Engineer: The target is low molecular weight phosphotyrosine protein phosphatase from Actinomycetota: MTAKPSVLFVCVHNAGRSQMAAALLSRMAGGRIDVRSAGTQPADRVNPVAVTAMAELGIDLTAATPAVLTGDGVRISDVVITMGCGDTCPYFPGVSYRDWKVPDPAGQPLPAVRAIRDDIARRVEALVAELLPTTTT

The starting antibody Fv, numbered sequentially along each chain, is: VH: EVQLVQSGAEVKKPGSSVKVSCKASGGTLKGHAVSWVRQAPGQGLEWMGAIIQTYDFENYAQKFQGRVTITADESTSTAYMELSSLRSEDTAVYYCARTAGNIPRLAYWGQGTLVTVSS VL: NFMLTQPHSVSESPGKTVTISCTRSSGSIGRDFVQWYQQRPGSAPTTVIYEDDKRSSGVPDRFSGSIDSSSNSASLTISGLKTEDEADYYCQSDDSSTKYVIFGGGTKLTVL

Predicted structure:
């Protein structure tokens, strides 16, 4: 049997974008995708506005903790998705990379963070369709 | 304007080792991957391996596993490739190349180092 | 891991268009980004196309990259050929299953 796909989301602080993306993918994949997130300079905690925006969808980020990006985490991942960190995020040779240009929610009010969340949700939905088998008629 | 400057050409005997250096100027190796790519006379490009020292990430092509060691010193902005148990078929130009940001391309290339293995 | 197969050589006249193919032996060509490098004699390679179809800074818009799912290949297309385009061209992609960087065998372009 084919091994379960694994995805790593990366941003600078692992406090907004990558946390929202990881939580959305975990929800939508229903355990069929291994999901991780990390930051190149992780913050002390998840962005409180992102916690609020995700709670509106019934997703609880209060226990999530920003984590540092490691080579081991990349090595075990099938796909790495960087989220608007440009030159501050590394490329690991031999690893499948995607870049999602997503605005930084830091310092943004809730309506703006909702828009960022919803953009990520659309991208995550497309990623699920790509990585998991679909039924065709 | 990142420039990669490699150490000079070397002539080696079979069974010996070579260590090629690659120094970055106008930029840093910190957070960036350095790949080593070789090209035998009249042949194509062959990837040997890469390092990102910042993340303790090293990756080697299977063909060179056990014979190649890639290291870096971020404080001097210098990467190294050491190839042991040299054979005549290891005669090649050895290039270092650094990535730019998070995109899959080798954006900056060193000038190449000719290593000749002859008895 | 997969191989990337390129024609050994192609030639075409100045002002014409040439296409260099890069066929992936297993797995989808669309799975992993394709880069194209130009190497003139005696020089290190330089990037001309990255991420399938994006031109590097300073590369003329007569260079273009494309992907064809049906033939499982990438293509580098050079229109309005100039004698300065004479070089070796390599495609490259990552093999995520083995974590290797894969180069194609290279194509010598001659402009006659």
């Amino acid at each position: 049997m084919t091994a379960k796909p694994s995805v790593l989301f990366v941003c600078v602080h692992n406090a907004g974008r990558s946390q929202m993306a990881a939580a959305l993918l975990s929800r939508m994949a229903g355990g069929r995708i291994d999901v991780r997130s990390a930051g190149t300079q992780p913050a002390d905690r998840v962005n409180p506005v992102a916690v609020t925006a995700m709670a509106e969808l019934g997703i609880d980020l209060t226990a999530a903790t920003p984590a540092v990006l490691t080579g081991d985490g990349v090595r075990i991942s099938d796909v790495v998705i960087t989220m608007g960190c440009g030159d501050t995020c590394p490329y690991f040779p031999g690893v499948s990379y995607r870049d999602w240009k997503v605005p930084d929610p830091a310092g943004q009010p809730l309506p703006a963070v909702r828009a960022i969340r919803d953009d990520i949700a659309r991208r995550v939905e497309a990623l699920v369709a790509e990585l998991l088998p679909t039924t065709t008629t | 304007e990142v420039q990669l400057v490699q150490s000079g050409a070397e002539v080696k005997k079979p069974g010996s080792s070579v260590k090629v250096s690659c120094k970055a100027s106008g930029g840093t190796l910190k957070g960036h991957a350095v790949s080593w790519v070789r090209q035998a006379p009249g042949q194509g490009l062959e990837w040997m391996g890469a390092i990102i020292q910042t993340y303790d990430f090293e990756n080697y092509a299977q063909k060179f596993q056990g014979r190649v060691t890639i290291t870096a010193d971020e404080s001097t902005s210098t990467a190294y490739m050491e190839l042991s148990s040299l054979r005549s078929e290891d005669t090649a130009v050895y290039y270092c190349a650094r990535t730019a940001g998070n995109i899959p391309r080798l954006a900056y290339w060193g000038q190449g180092t000719l290593v000749t293995v002859s008895s | 891991n997969f191989m990337l197969t390129q024609p050994h050589s192609v030639s075409e006249s100045p002002g014409k268009t040439v296409t260099i193919s890069c066929t992936r032996s297993s797995g989808s060509i669309g799975r992993d980004f394709v880069q194209w490098y130009q190497q003139r004699p005696g020089s290190a390679p330089t990037t001309v196309i990255y991420e399938d179809d994006k031109r590097s800074s300073g590369v003329p818009d007569r260079f273009s990259g494309s992907i064809d799912s049906s033939s499982n290949s990438a293509s580098l297309t050079i229109s309005g050929l100039k004698t300065e385009d004479e070089a070796d061209y390599y495609c490259q992609s990552d093999d995520s299953s083995t974590k290797y960087v894969i180069f194609g065998g290279g194509t010598k372009l001659t402009v006659l």

Analyst: All structures and outcomes here are computed predictions, not experimental measurements.

Engineer: The first swap is heavy-chain F57Y in CDR-H2, where Phe57 rests against target Phe92. Is this design predicted to bind more strongly or more weakly than the start?

Analyst: More strongly, so it becomes the parent sequence. Tyr57 keeps target Phe92 and adds Gly71 and Arg75, while light-chain Asp94 gains a hydrogen bond to the target's Gly94 backbone. The hydroxyl probably extends the ring's reach toward a more polar edge.

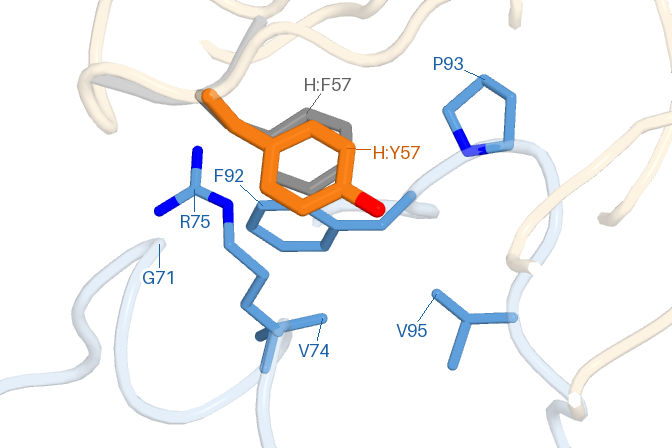
Heavy-chain F57Y is shown with the old side chain gray, the new one orange and target residues blue, including Gly71, Arg75 and Phe92. These views use one predicted model apiece and draw its polar contacts as dashes; some don't hold up in repeat predictions, and the text doesn't count them.

Engineer: Heavy-chain Thr99 in CDR-H3 contacts target Tyr91, and light-chain Tyr100 in CDR-L3 grazes target Gly94. Would T99V with Y100S make the binder better?

Analyst: Probably, yes; both join the parent sequence. Val99 still meets Tyr91, perhaps suiting its ring by being nonpolar, and Ser100 stays peripheral. Heavy-chain Tyr57 adds target Val74, and CDR-H3 trades hydrogen bonds with target Thr82, Cys89 and Tyr91 for ones with Gly86 and Tyr97. Neither swap can be credited alone.

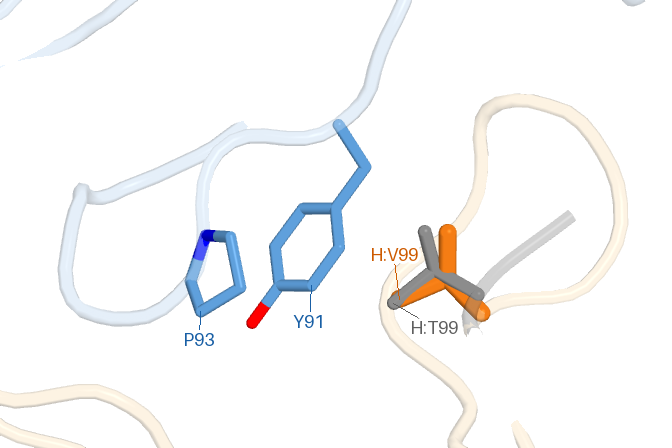
Heavy-chain T99V appears beside target Tyr91 and Pro93.

Engineer: Heavy-chain Tyr55 lies against target Leu69, Pro90 and Phe92, with a backbone hydrogen bond to Gly71. Would Y55W lose grip?

Analyst: No, its predicted grip stays about the same, so the parent sequence stands. Trp55 keeps those contacts and adds target Thr40. Tyrosine apparently covers the useful surface already.

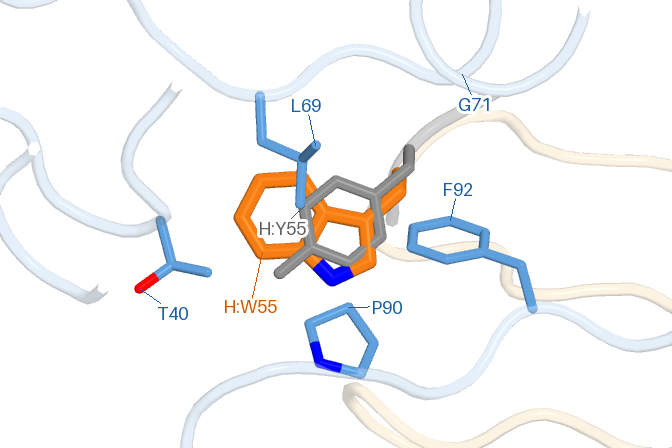
Heavy-chain Y55W appears with target Thr40, Leu69, Pro90 and Phe92.

Engineer: Heavy-chain Tyr57 touches target Gly71, Val74, Arg75 and Phe92. True or false: Y57V would favor binding.

Analyst: False; it is predicted to disfavor binding. Valine retains only Gly71 and Phe92, and heavy-chain Tyr55 loses its backbone bond. Valine seems too short to span this patch.

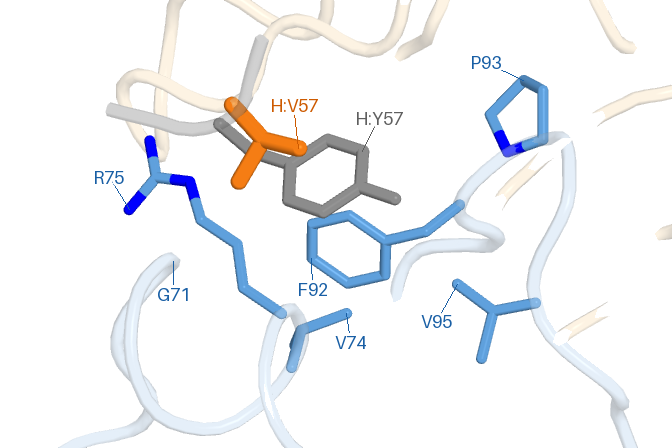
Heavy-chain Y57V appears with target Gly71, Val74, Arg75 and Phe92.

Engineer: Light-chain Ser96 contacts target Val95 and Ser96 and hydrogen-bonds to the target backbone at Asp78 and Ser96. Does predicted binding rise after S96Y?

Analyst: No, it falls sharply. Tyrosine touches target Asp78 and Ser96 but makes neither bond. The ring likely carries its hydroxyl too far out.

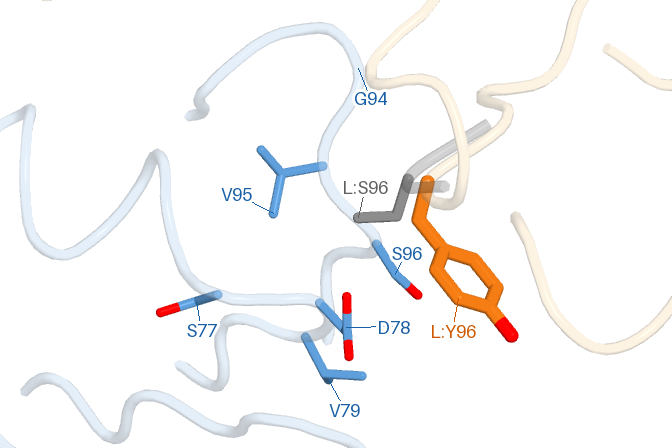
Light-chain S96Y appears with target Asp78, Val95 and Ser96.

Engineer: Heavy-chain Tyr55 covers target Leu69, Pro90 and Phe92, while heavy-chain Ile103 only brushes target Tyr91. What is your verdict on Y55T with I103W?

Analyst: Strongly unfavorable; modelled binding goes far down. Neither new residue holds a steady contact, and heavy-chain Tyr57 loses target Gly71 and Val74. Removing the ring at 55 is a plausible cause, but the bulky tryptophan may contribute.

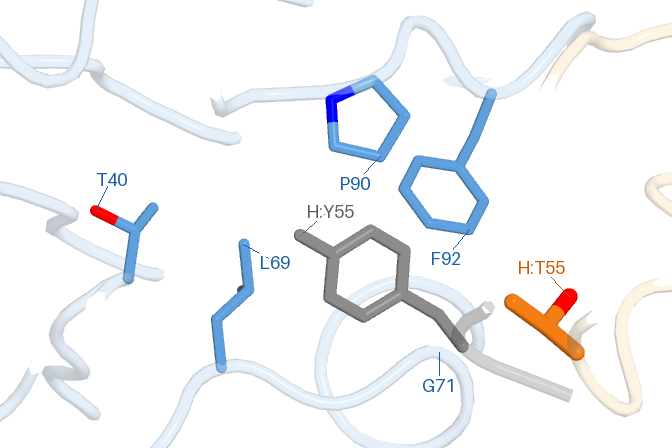
Heavy-chain Y55T appears with target Leu69, Pro90 and Phe92.

Engineer: Heavy-chain Asn102 hydrogen-bonds to target Gly86 and Tyr97 and touches Asp87. Light-chain Lys99 lies along target Arg75 and Val95 and bonds to the Ser77 backbone. Does N102L with K99H give a stronger or weaker binder?

Analyst: A much weaker one, by prediction. Leu102 touches target Asp87 and Cys89 without hydrogen bonds, whereas His99 keeps lysine's contacts. That suggests the lost amide matters, though neither swap is isolated.

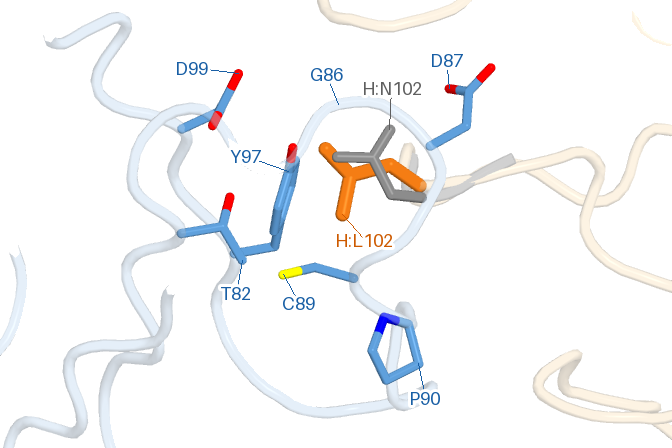
Heavy-chain N102L appears with target Gly86, Asp87, Cys89 and Tyr97.

Engineer: Heavy-chain Gly31 in CDR-H1 scarcely reaches target Pro90. Would G31N improve the binder?

Analyst: Probably not; predicted binding looks unchanged, and glycine stays. Asn31 also just skims Pro90, presumably too distant for its amide to help.

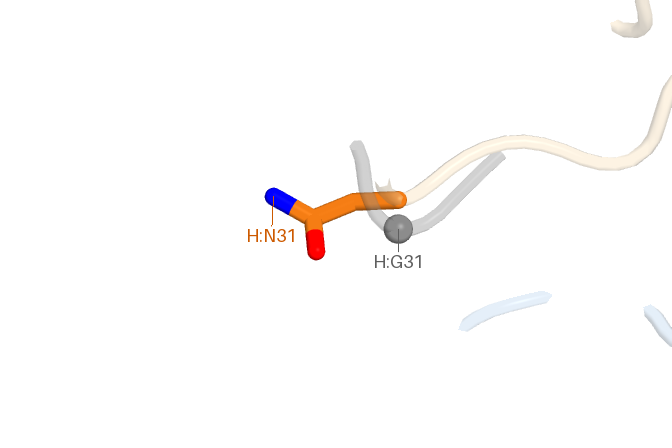
Heavy-chain G31N appears with no target residue close enough to draw.

Engineer: Heavy-chain Pro104 sits against target Tyr91 and Tyr97. Would a P104F design lose its hold?

Analyst: No, its computed hold is similar, and proline stays. Phe104 meets both tyrosines, so either nonpolar ring seems to serve, although heavy-chain Tyr57 and Asn102 give up some contact.

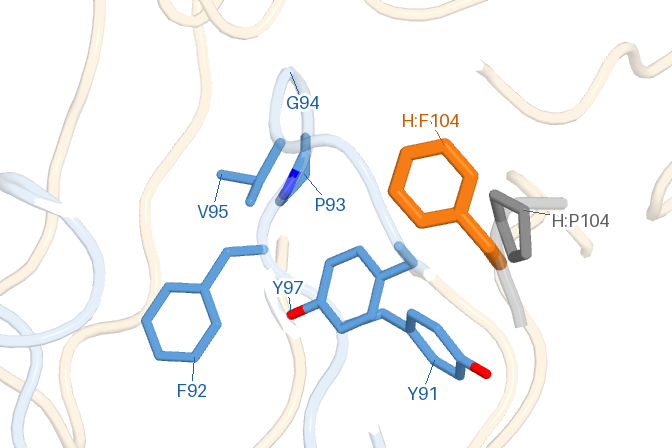
Heavy-chain P104F appears with target Tyr91 and Tyr97.

Engineer: Heavy-chain Tyr57 spans target Gly71, Val74, Arg75 and Phe92; light-chain Lys99 meets target Arg75, Ser77 and Val95. True or false: Y57V with K99Q would favor binding.

Analyst: False; it is expected to disfavor binding greatly. Val57 again drops Val74 and Arg75, Gln99 only bonds to the Arg75 backbone, and heavy-chain Tyr55 and Asn102 lose hydrogen bonds. The setback exceeds that of Y57V alone, suggesting glutamine replaces lysine poorly here.

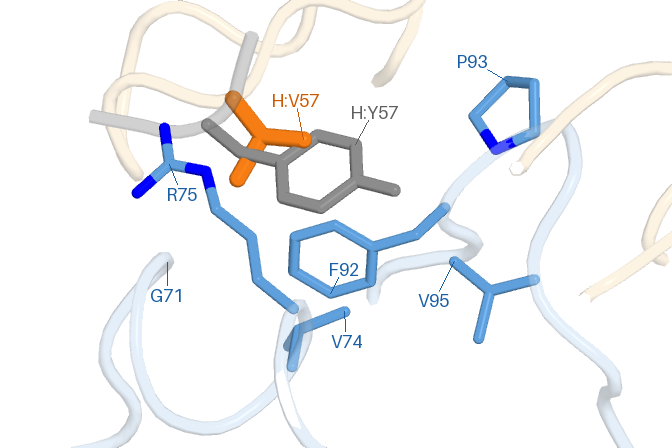
Heavy-chain Y57V appears near target Gly71, Val74, Arg75 and Phe92.

Engineer: Heavy-chain Asn102 bonds to target Gly86 and Tyr97, and light-chain Lys99 to target Ser77. Does binding rise after N102G with K99R?

Analyst: No, it is predicted to fall. Gly102 makes only a backbone bond to target Asp87. Arg99 engages target Arg75 but leaves Ser77 and Val95. Either loss could be responsible, and keeping the positive charge does not preserve lysine's contacts.

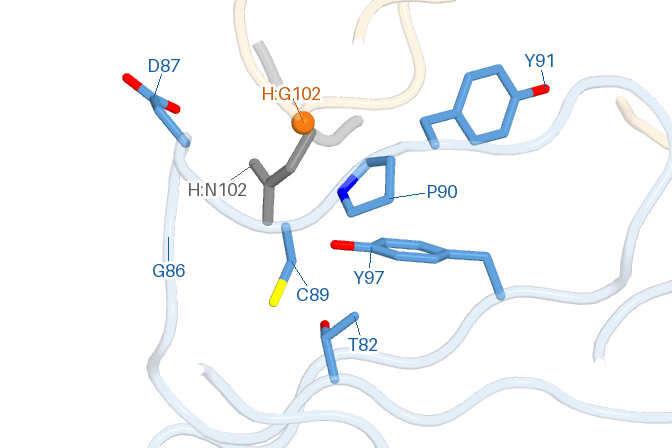
Heavy-chain N102G appears with target Gly86, Asp87 and Tyr97.

Engineer: Heavy-chain Val99 touches target Tyr91, and light-chain Ser96 bonds to target Asp78 and Ser96. How do you judge V99L with S96G?

Analyst: Unfavorable; computed binding goes down. Leu99 keeps Tyr91, but Gly96 loses both bonds, and heavy-chain Asn102 loses bonds too. The missing hydroxyl may explain it, or leucine may disturb CDR-H3.

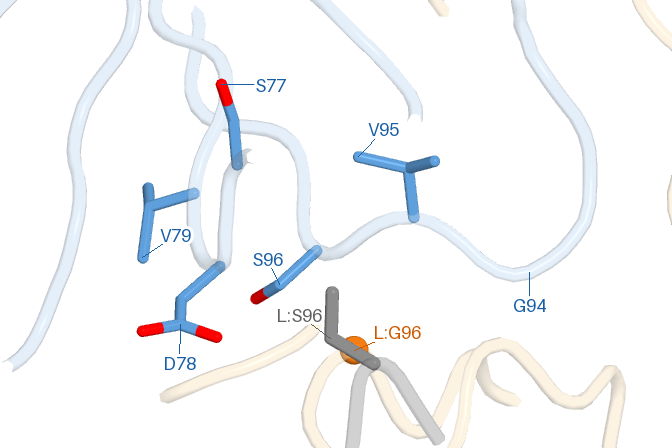
Light-chain S96G appears with target Asp78, Gly94, Val95 and Ser96.

Engineer: Light-chain Lys99 contacts target Arg75, Ser77 and Val95. Is K99L alone a stronger or weaker binder than the parent sequence?

Analyst: A weaker one, as modelled. Leucine keeps only Arg75, and light-chain Ser96 loses its bond to target Asp78. The site probably rewards reach combined with a hydrogen-bond donor, which leucine lacks.

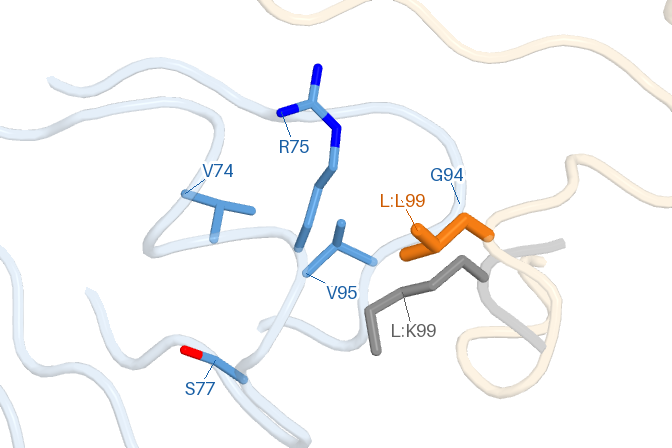
Light-chain K99L appears with target Arg75, Ser77 and Val95.

Engineer: Heavy-chain Glu58 grazes target Arg75, while light-chain Asp94 hydrogen-bonds to target Tyr91 and Gly94. Would E58W with D94M help?

Analyst: Probably not; predicted binding looks unchanged, and neither is kept. Trp58 stays marginal, and Met94 touches Gly94 without either bond. The contacts don't explain why this costs nothing apparent.

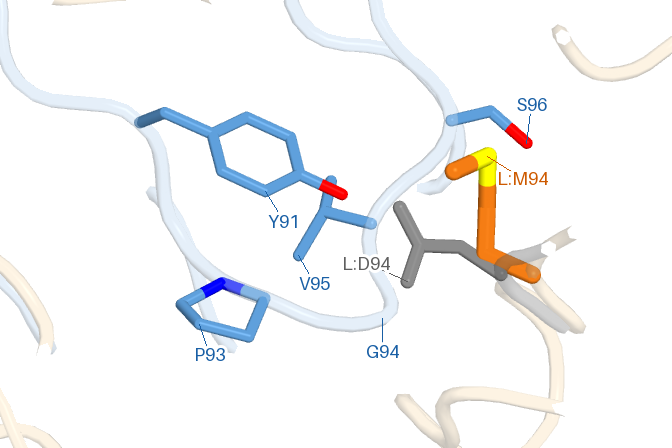
Light-chain D94M appears with target Tyr91 and Gly94.

Engineer: Light-chain Ser96 bonds to the target backbone at Asp78 and Ser96. Would S96T loosen the grip?

Analyst: No, the expected grip is about equal, so serine stays. Threonine preserves both bonds, likely because its hydroxyl sits equally near the main chain. Extra contact with Asp78 brings no clear gain.

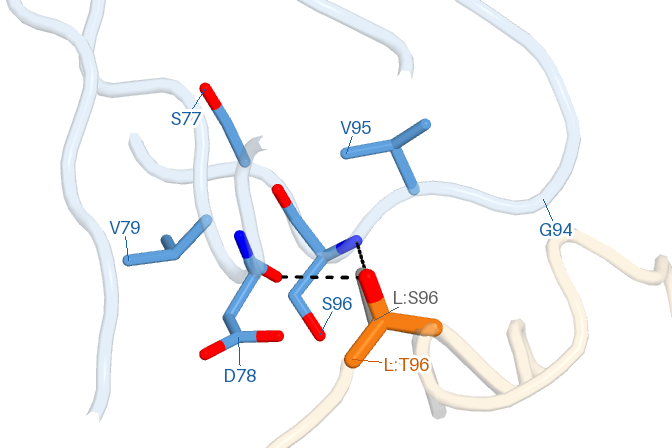
Light-chain S96T appears with target Asp78, Val95 and Ser96.

Engineer: Light-chain Asp32 in CDR-L1 hydrogen-bonds to target Ser96. True or false: D32F would favor binding.

Analyst: False; predicted binding weakens. Phe32 touches that serine without bonding, and light-chain Ser96 loses its packing against target Val95 and Ser96. A small polar partner seems to fit better than a ring.

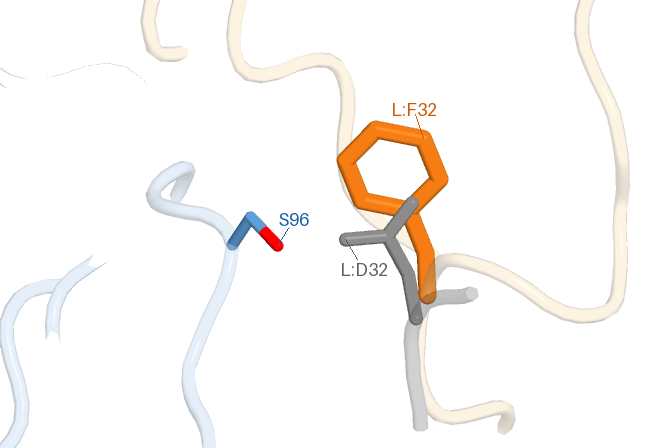
Light-chain D32F appears beside target Ser96.

Engineer: Which design is best overall?

Analyst: The one carrying heavy-chain F57Y and T99V with light-chain Y100S. It is predicted to bind far better than the start, with moderate confidence in the modelled interface. Its sequence is: VH: EVQLVQSGAEVKKPGSSVKVSCKASGGTLKGHAVSWVRQAPGQGLEWMGAIIQTYDYENYAQKFQGRVTITADESTSTAYMELSSLRSEDTAVYYCARVAGNIPRLAYWGQGTLVTVSS VL: NFMLTQPHSVSESPGKTVTISCTRSSGSIGRDFVQWYQQRPGSAPTTVIYEDDKRSSGVPDRFSGSIDSSSNSASLTISGLKTEDEADYYCQSDDSSTKSVIFGGGTKLTVL

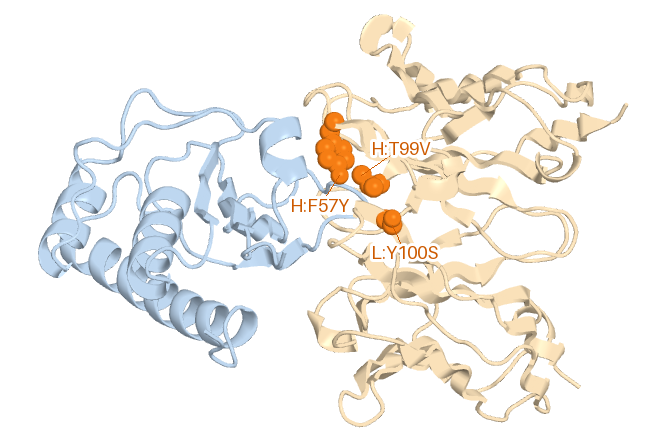
The final complex shows the target pale blue, the binder pale orange and the changed side chains as orange spheres.

Engineer: What does this target want from a binder?

Analyst: The predictions favor nonpolar cover over the target loop from Pro90 to Pro93. That means aromatic rings at heavy-chain 55 and 57: tyrosine or tryptophan at 55, and tyrosine at 57 to reach the neighboring helix. Heavy-chain Val99 and Pro104 cover target Tyr91, while heavy-chain Ala33 and Ala50 and light-chain Val101, all unvaried, meet target Pro93.

Around that core, they favor well-placed hydrogen bonds: serine or threonine at light-chain 96, lysine at light-chain 99, aspartate at light-chain 32 and, judging only from paired swaps, asparagine at heavy-chain 102. They argue against shrinking the two aromatic residues or making those polar positions bulky and hydrophobic. Larger side chains at heavy-chain 31, 55 or 104 offer no predicted advantage.